# A minibinder against a DUF4325 domain-containing protein

A phenylalanine on a loop was the landmark of this site on the target, a DUF4325 domain-containing protein from Bacteria candidate phyla.

Target sequence: MKTIKLIHFGKNLVSRPIAKQVFLAAEVNKFEVMFDCKGVEFMSSSFADELFAKGKDRFGKKFKITNLNNQPLLVEIIKQSFITRDKFTVV

Starting binder, 87 residues: SERERKRKELLEEAIRIEERAKREGAPEEAEAARELREALEKGAEAAIKAAKRIALGIKGGPGDEPPKVDNEFKSLLVKVYKLKLLN

Computed backbone of the complex, before any changes:
Amino acid sequence: MKTIKLIHFGKNLVSRPIAKQVFLAAEVNKFEVMFDCKGVEFMSSSFADELFAKGKDRFGKKFKITNLNNQPLLVEIIKQSFITRDKFTVV
Amino acid sequence: SERERKRKELLEEAIRIEERAKREGAPEEAEAARELREALEKGAEAAIKAAKRIALGIKGGPGDEPPKVDNEFKSLLVKVYKLKLLN
């Protein structure tokens, strides 16, 4: 499984344009990838939505997100991006 | 406890960031920093909840503009939320 190191795109992942660049890289492998969060200091709801939520919607949950063991706020931001999209598709 | 010592350290940091945001004319960041400072004054649980709520509200503007919040404040939010990992 290919690993995409998010730190290569920045320490503060806060924009949809950067998320779209990562999306294109993951799309090459149909999102069968591992997103490595090591070194990432912050991630916005917009970034998580554009990459993880939209990636899940289009390709399913084929990808893994790793190195979040000491980043509980990033975990919450990512989780919320999935919840927000499910809210519009549930009931 | 370690959680309480860290809360007090983070409170001092929030005070400095709030003051800097006011001085530099960043009213949105100043308001968010004030909310975080007040939550830190109440206790670790209030601070953890506020950090999550504030962080979730940091979004790009129209046309995917970067958020109007300094990286030091984003770092503070991360540190405050980490209080949930301490005893």

All structures and outcomes here came from prediction, and binding was never tested in an experiment.

That phenylalanine, target F42, met the binder's third and fourth helices and the loop between them. The two helices also leaned on a target helix bearing P72, L73 and E76, while the loop reached target V14 and P17. Each mutant carried swaps in the binder and was compared with its parent, the best design so far.

## The helical face and its edges

The first mutant combined A51L, A55L and K74I. On helix 3, A51 grazed target L73 and A55 sat against target F42 and L73; on helix 4, K74 lay on F42. It ranked far worse and gave no reliable pose. Leucine may have crowded the alanine sites, but there were no contacts to check that against.

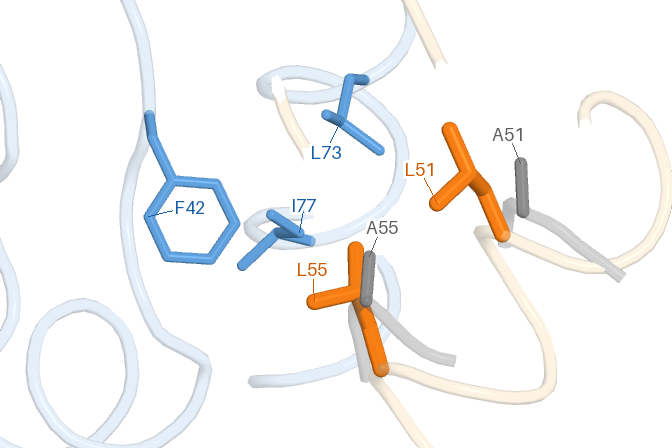
A55L and A51L near target F42, L73 and I77, with old side chains gray, new ones orange and target residues blue. Throughout, dashed lines are the polar contacts of just the one model drawn; only those that persist from model to model count as bonds in the text.

K59E changed a loop lysine that skimmed target S45 and S46, and L85Y a helix 4 leucine resting on target P72. The calculation strongly disfavored the pair. E59 hydrogen-bonded to the S46 backbone and Y85 still met P72, so the contacts did not explain the drop.

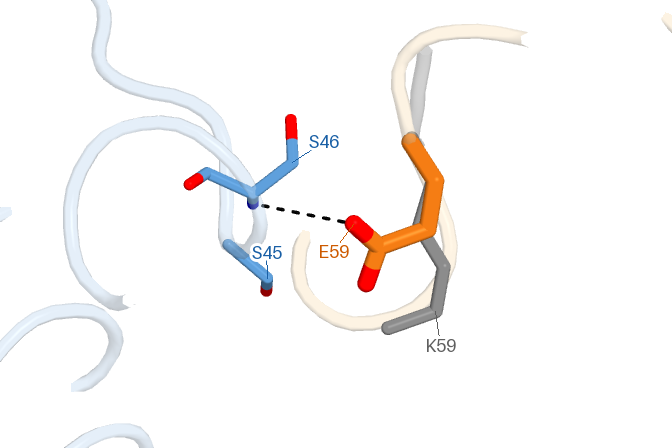
K59E beside target S45 and S46.

On helix 4, L77F replaced a leucine at the fringe of target L73, and K82M a lysine that touched target N70 and P72 and hydrogen-bonded to the N70 backbone. This mutant ranked far worse and could not be placed with confidence. Methionine's side chain cannot donate that bond, though the added ring could equally have been responsible.

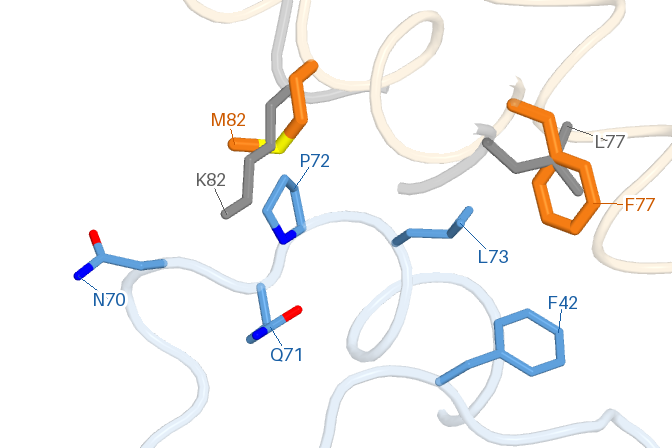
K82M and L77F with target F42, N70, P72 and L73.

Next came K52I, L77Q and Y81V. K52, on helix 3, formed a salt bridge with target E76; on helix 4, L77 brushed target L73 and Y81 covered target P72, L73 and E76. The ranking was far worse. The binder shifted, V81 fell short of E76, and binder A55 and I58 left target F42. Binder K84 took over the salt bridge, apparently too little to offset the lost packing.

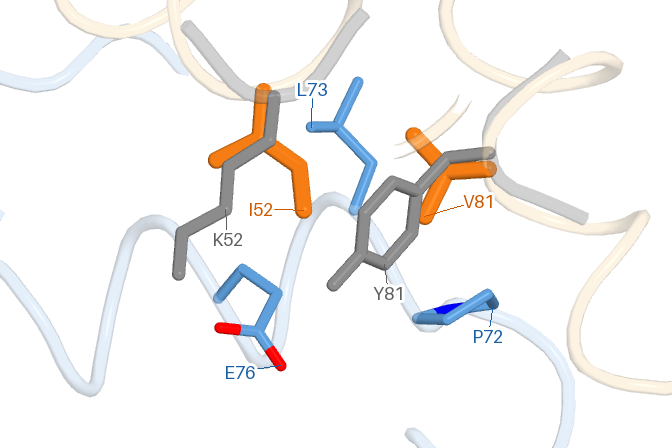
Y81V and K52I against target P72, L73 and E76.

Y81D and L85T put short polar side chains in place of the tyrosine and leucine that shared target P72. They were heavily disfavored, and no dependable pose emerged. A carboxylate probably made a poor partner for the nonpolar target P72 and L73, although neither swap was tried alone.

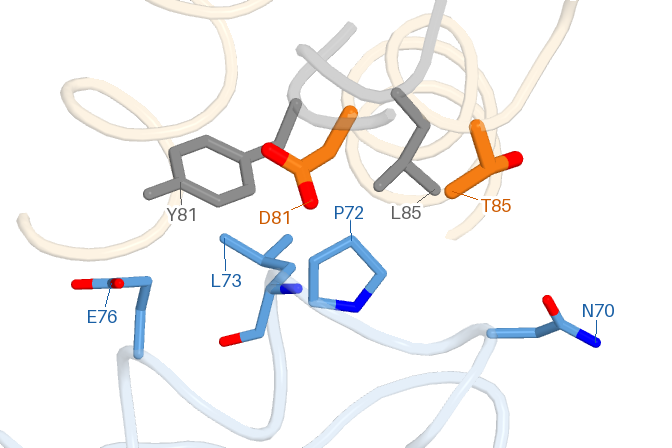
Y81D and L85T near target N70, P72, L73 and E76.

## Around target N12 and F42

N71D and K74I both lay on helix 4, where N71 only just reached target N12 and K74 rested on target F42. The calculation favored this mutant, which became the best design so far. D71 hydrogen-bonded to N12, I74 kept the contact with F42, and binder V78 joined it on the ring. A carboxylate accepts hydrogen bonds well from an amide, and isoleucine covers a ring without burying a charge, so either could have helped. K74I had also been in the first mutant, which cast suspicion on the leucines there.

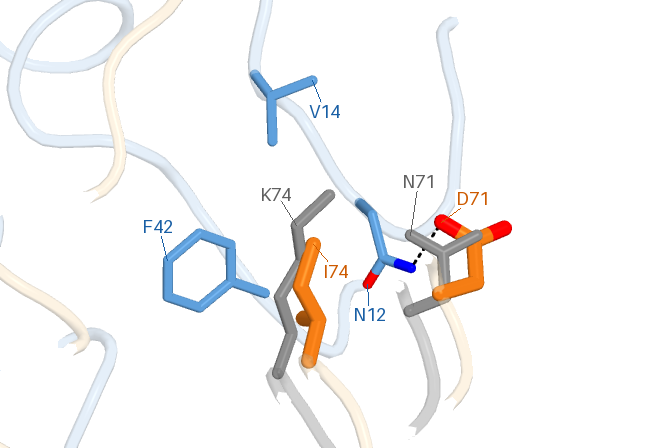
K74I and N71D with target N12, V14 and F42.

With those swaps carried forward, K59F changed the loop lysine near target S45 and S46, and D71H the aspartate bonded to target N12. The result ranked worse. F59 lay against target F42 and S44 and made a backbone hydrogen bond to S46, but binder I58 came off F42 and H71 scarcely reached N12. The new ring seemed to compete with existing packing, and the lost bond may have added to the cost.

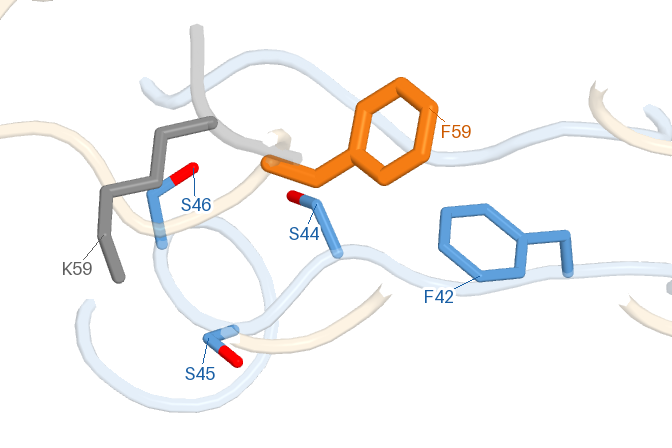
K59F among target F42, S44, S45 and S46.

D64G removed a loop side chain lying on target P17, while V78A trimmed the helix 4 valine on target F42. The pair was disfavored. Both positions kept only glancing contacts, and a new hydrogen bond from binder S75 to target E41 apparently did not compensate. Glycine may also have loosened the loop.

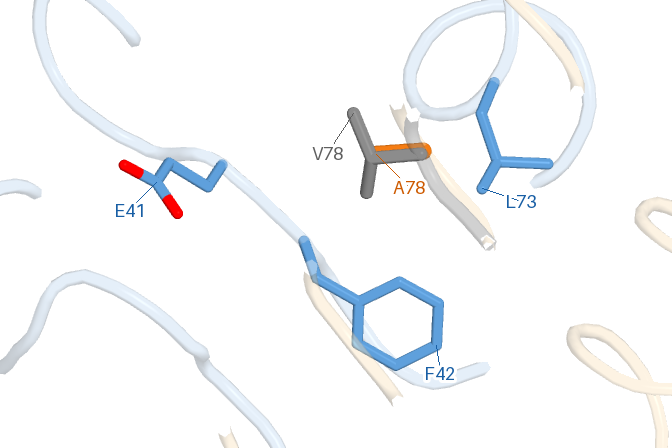
V78A beside target E41, F42 and L73.

## Helix 3 and its neighbours

K52W, L56I and K84Q came together. K52 paired with target E76; L56, also on helix 3, touched target I77 and Q80 and made a backbone hydrogen bond to target S45; K84, on helix 4, met target P72. This mutant ranked better, and all three swaps were kept in the best design so far. W52 spread across target L73, E76, I77 and Q80, I56 merely grazed S45, and Q84 stayed on P72. The broad indole plausibly repaid the lost salt bridge and took over the leucine's surface, though its contribution was not isolated.

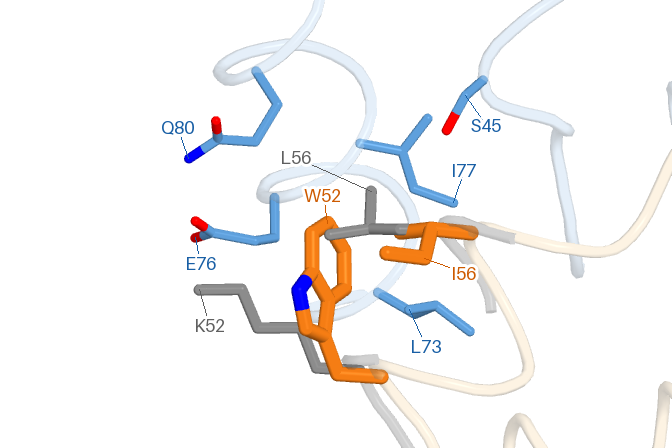
K52W and L56I with target S45, L73, E76, I77 and Q80.

A55L enlarged the alanine against target F42 and L73, and I58Y the loop isoleucine on F42. The calculation disfavored them by a wide margin. L55 kept its partners, but the pose moved, Y58 found no stable contact, and binder K82 and Q84 left target P72. Extra bulk near F42 probably levered the binder out of position.

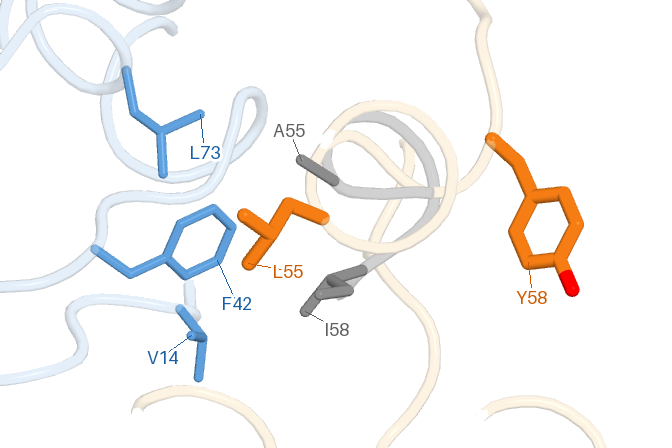
A55L and I58Y near target V14, F42 and L73.

## The binder loop and helix 4

G63P replaced a loop glycine that skirted target P17, and I74R the isoleucine lying on target N12 and F42. This ranked far worse. In a shifted pose, R74 retained only F42, P63 made no lasting contact, and binder D64 lost a hydrogen bond to target S15. Proline may have distorted the loop, and a charge beside F42 may have been unwelcome.

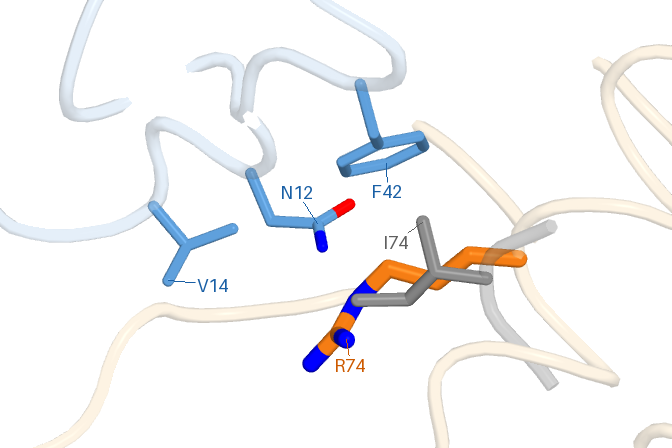
I74R with target N12, V14 and F42.

Another mutant joined I58Q, G63I and I74W, at positions touching target F42, grazing target P17 and spanning target N12 and F42, respectively. It ranked worse. The binder moved, with I63 reaching target S45, S46, D49 and T84 and W74 adding target V14. However, Q58 held nothing steadily, binder P67 left V14, and the bond from binder D64 to target S15 disappeared. The new surface was seemingly worth less than the original seating of the loop.

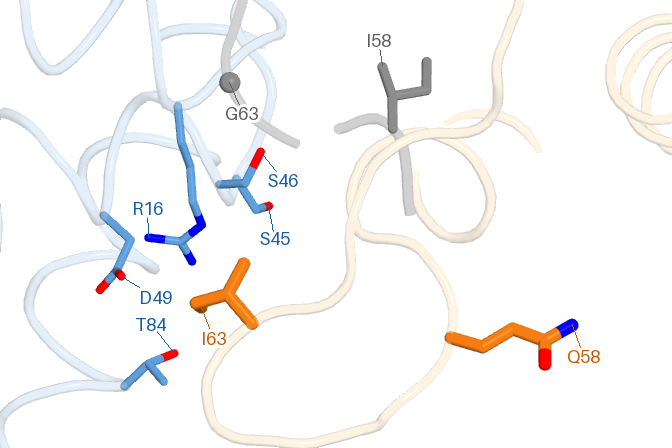
G63I and I58Q near target R16, S45, S46, D49 and T84, with the old binder laid onto the new pose.

D64N neutralized the aspartate that bonded to target S15 and lay on target P17, and Y81W enlarged the ring over target P72 and L73. Together they were strongly disfavored. N64 lost the bond. W81 kept its partners, but binder K82 and Q84 came off P72 and binder A55 off L73, suggesting that the indole displaced its neighbours.

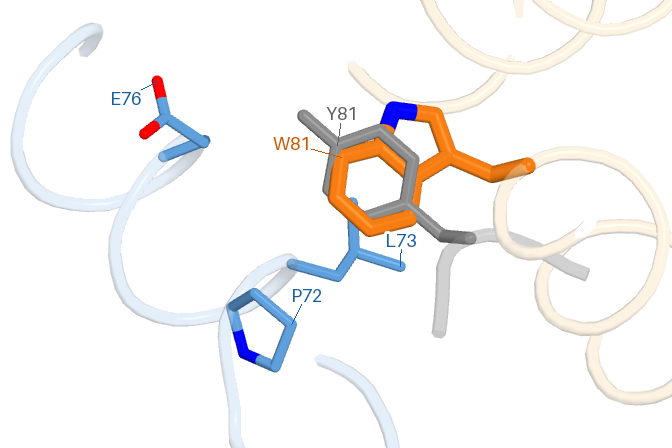
Y81W against target P72, L73 and E76.

G60E and G63K charged two loop glycines that brushed target V14 and P17, respectively, while I74Y changed the residue on target N12 and F42. The ranking was essentially unchanged, and the swaps were not kept. E60 hydrogen-bonded to target S46 and the backbone of target R16, Y74 added V14, and K63 had no steady partner. Losses elsewhere, including binder D64's bond to target S15, may have cancelled the gains.

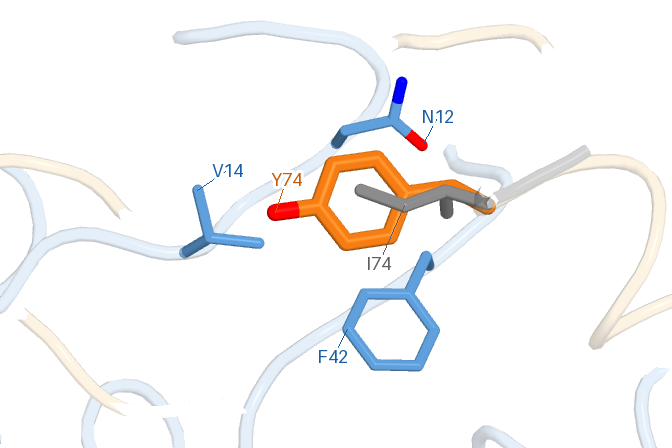
I74Y beside target N12, V14 and F42.

## The rim of target F42

I58W and I74L altered two isoleucines on target F42, the latter also touching target N12. The mutant ranked far worse. L74 kept the same partners and W58 extended to target V14 and S44, but binder W52 lost target L73 and I77, and binder D64 its bond to target S15. The larger residue at 58 may have gained its surface at their expense.

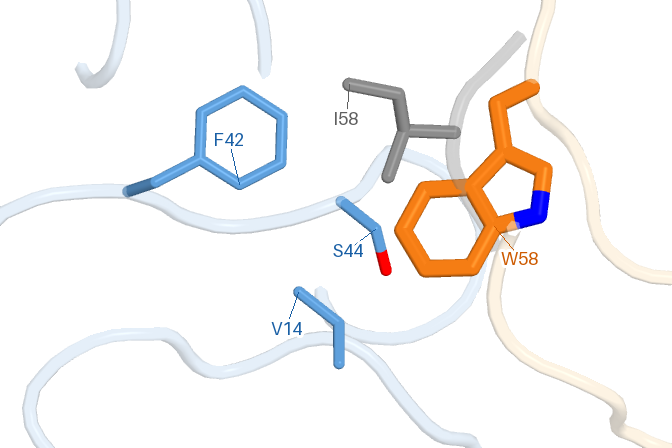
I58W with target V14, F42 and S44, with the old binder laid onto the new pose.

A55Y, I56V and I58Y changed the alanine on target F42 and L73, the isoleucine skimming target S45 and the isoleucine on F42. The calculation sharply disfavored the set and returned no trustworthy pose. Two tyrosines probably overfilled the space around F42, in line with earlier enlargements at 55 and 58.

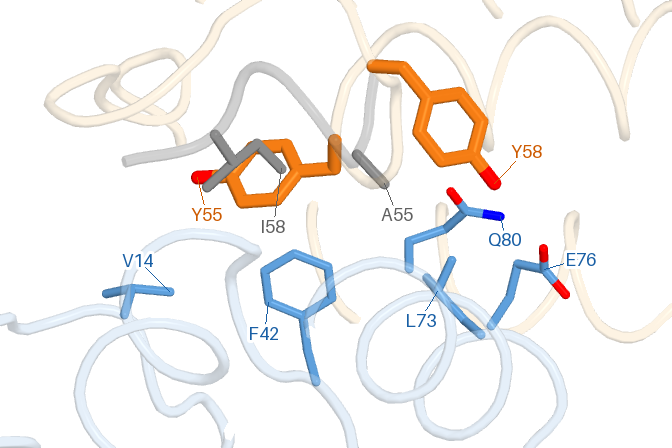
A55Y and I58Y near target V14, F42, L73, E76 and Q80, with the mutant laid onto the earlier design's pose.

## The whole interface

The best design overall carried K52W, L56I, N71D, K74I and K84Q. It ranked better than the start, and its interface was predicted with confidence.

Final sequence: SERERKRKELLEEAIRIEERAKREGAPEEAEAARELREALEKGAEAAIKAAWRIAIGIKGGPGDEPPKVDDEFISLLVKVYKLQLLN

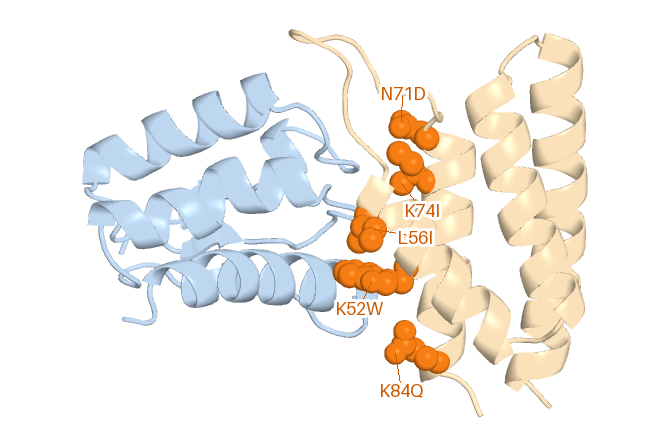
The final complex, with the target pale blue, the binder pale orange and side chains that differ from the start as orange spheres.

The predictions favored a compact nonpolar collar around target F42, made of binder A55, I58, I74 and V78. Along the target helix they favored a broad aromatic at binder position 52, with binder Y81 over target P72 and L73 and binder K82, Q84 and L85 around P72. At the polar edge, the preferred design used aspartates, binder D71 for target N12 and binder D64 for target S15, while binder P67 lay on target V14.

Because the swaps came in groups, the cautions for single positions remained inferences. The predictions went against mutants that enlarged binder A55, replaced I58 with an aromatic or polar residue, changed D64 or Y81, or put arginine at 74, although tyrosine there appeared tolerable. They generally did not favor new contacts that came at the price of the packing around target F42 and P72.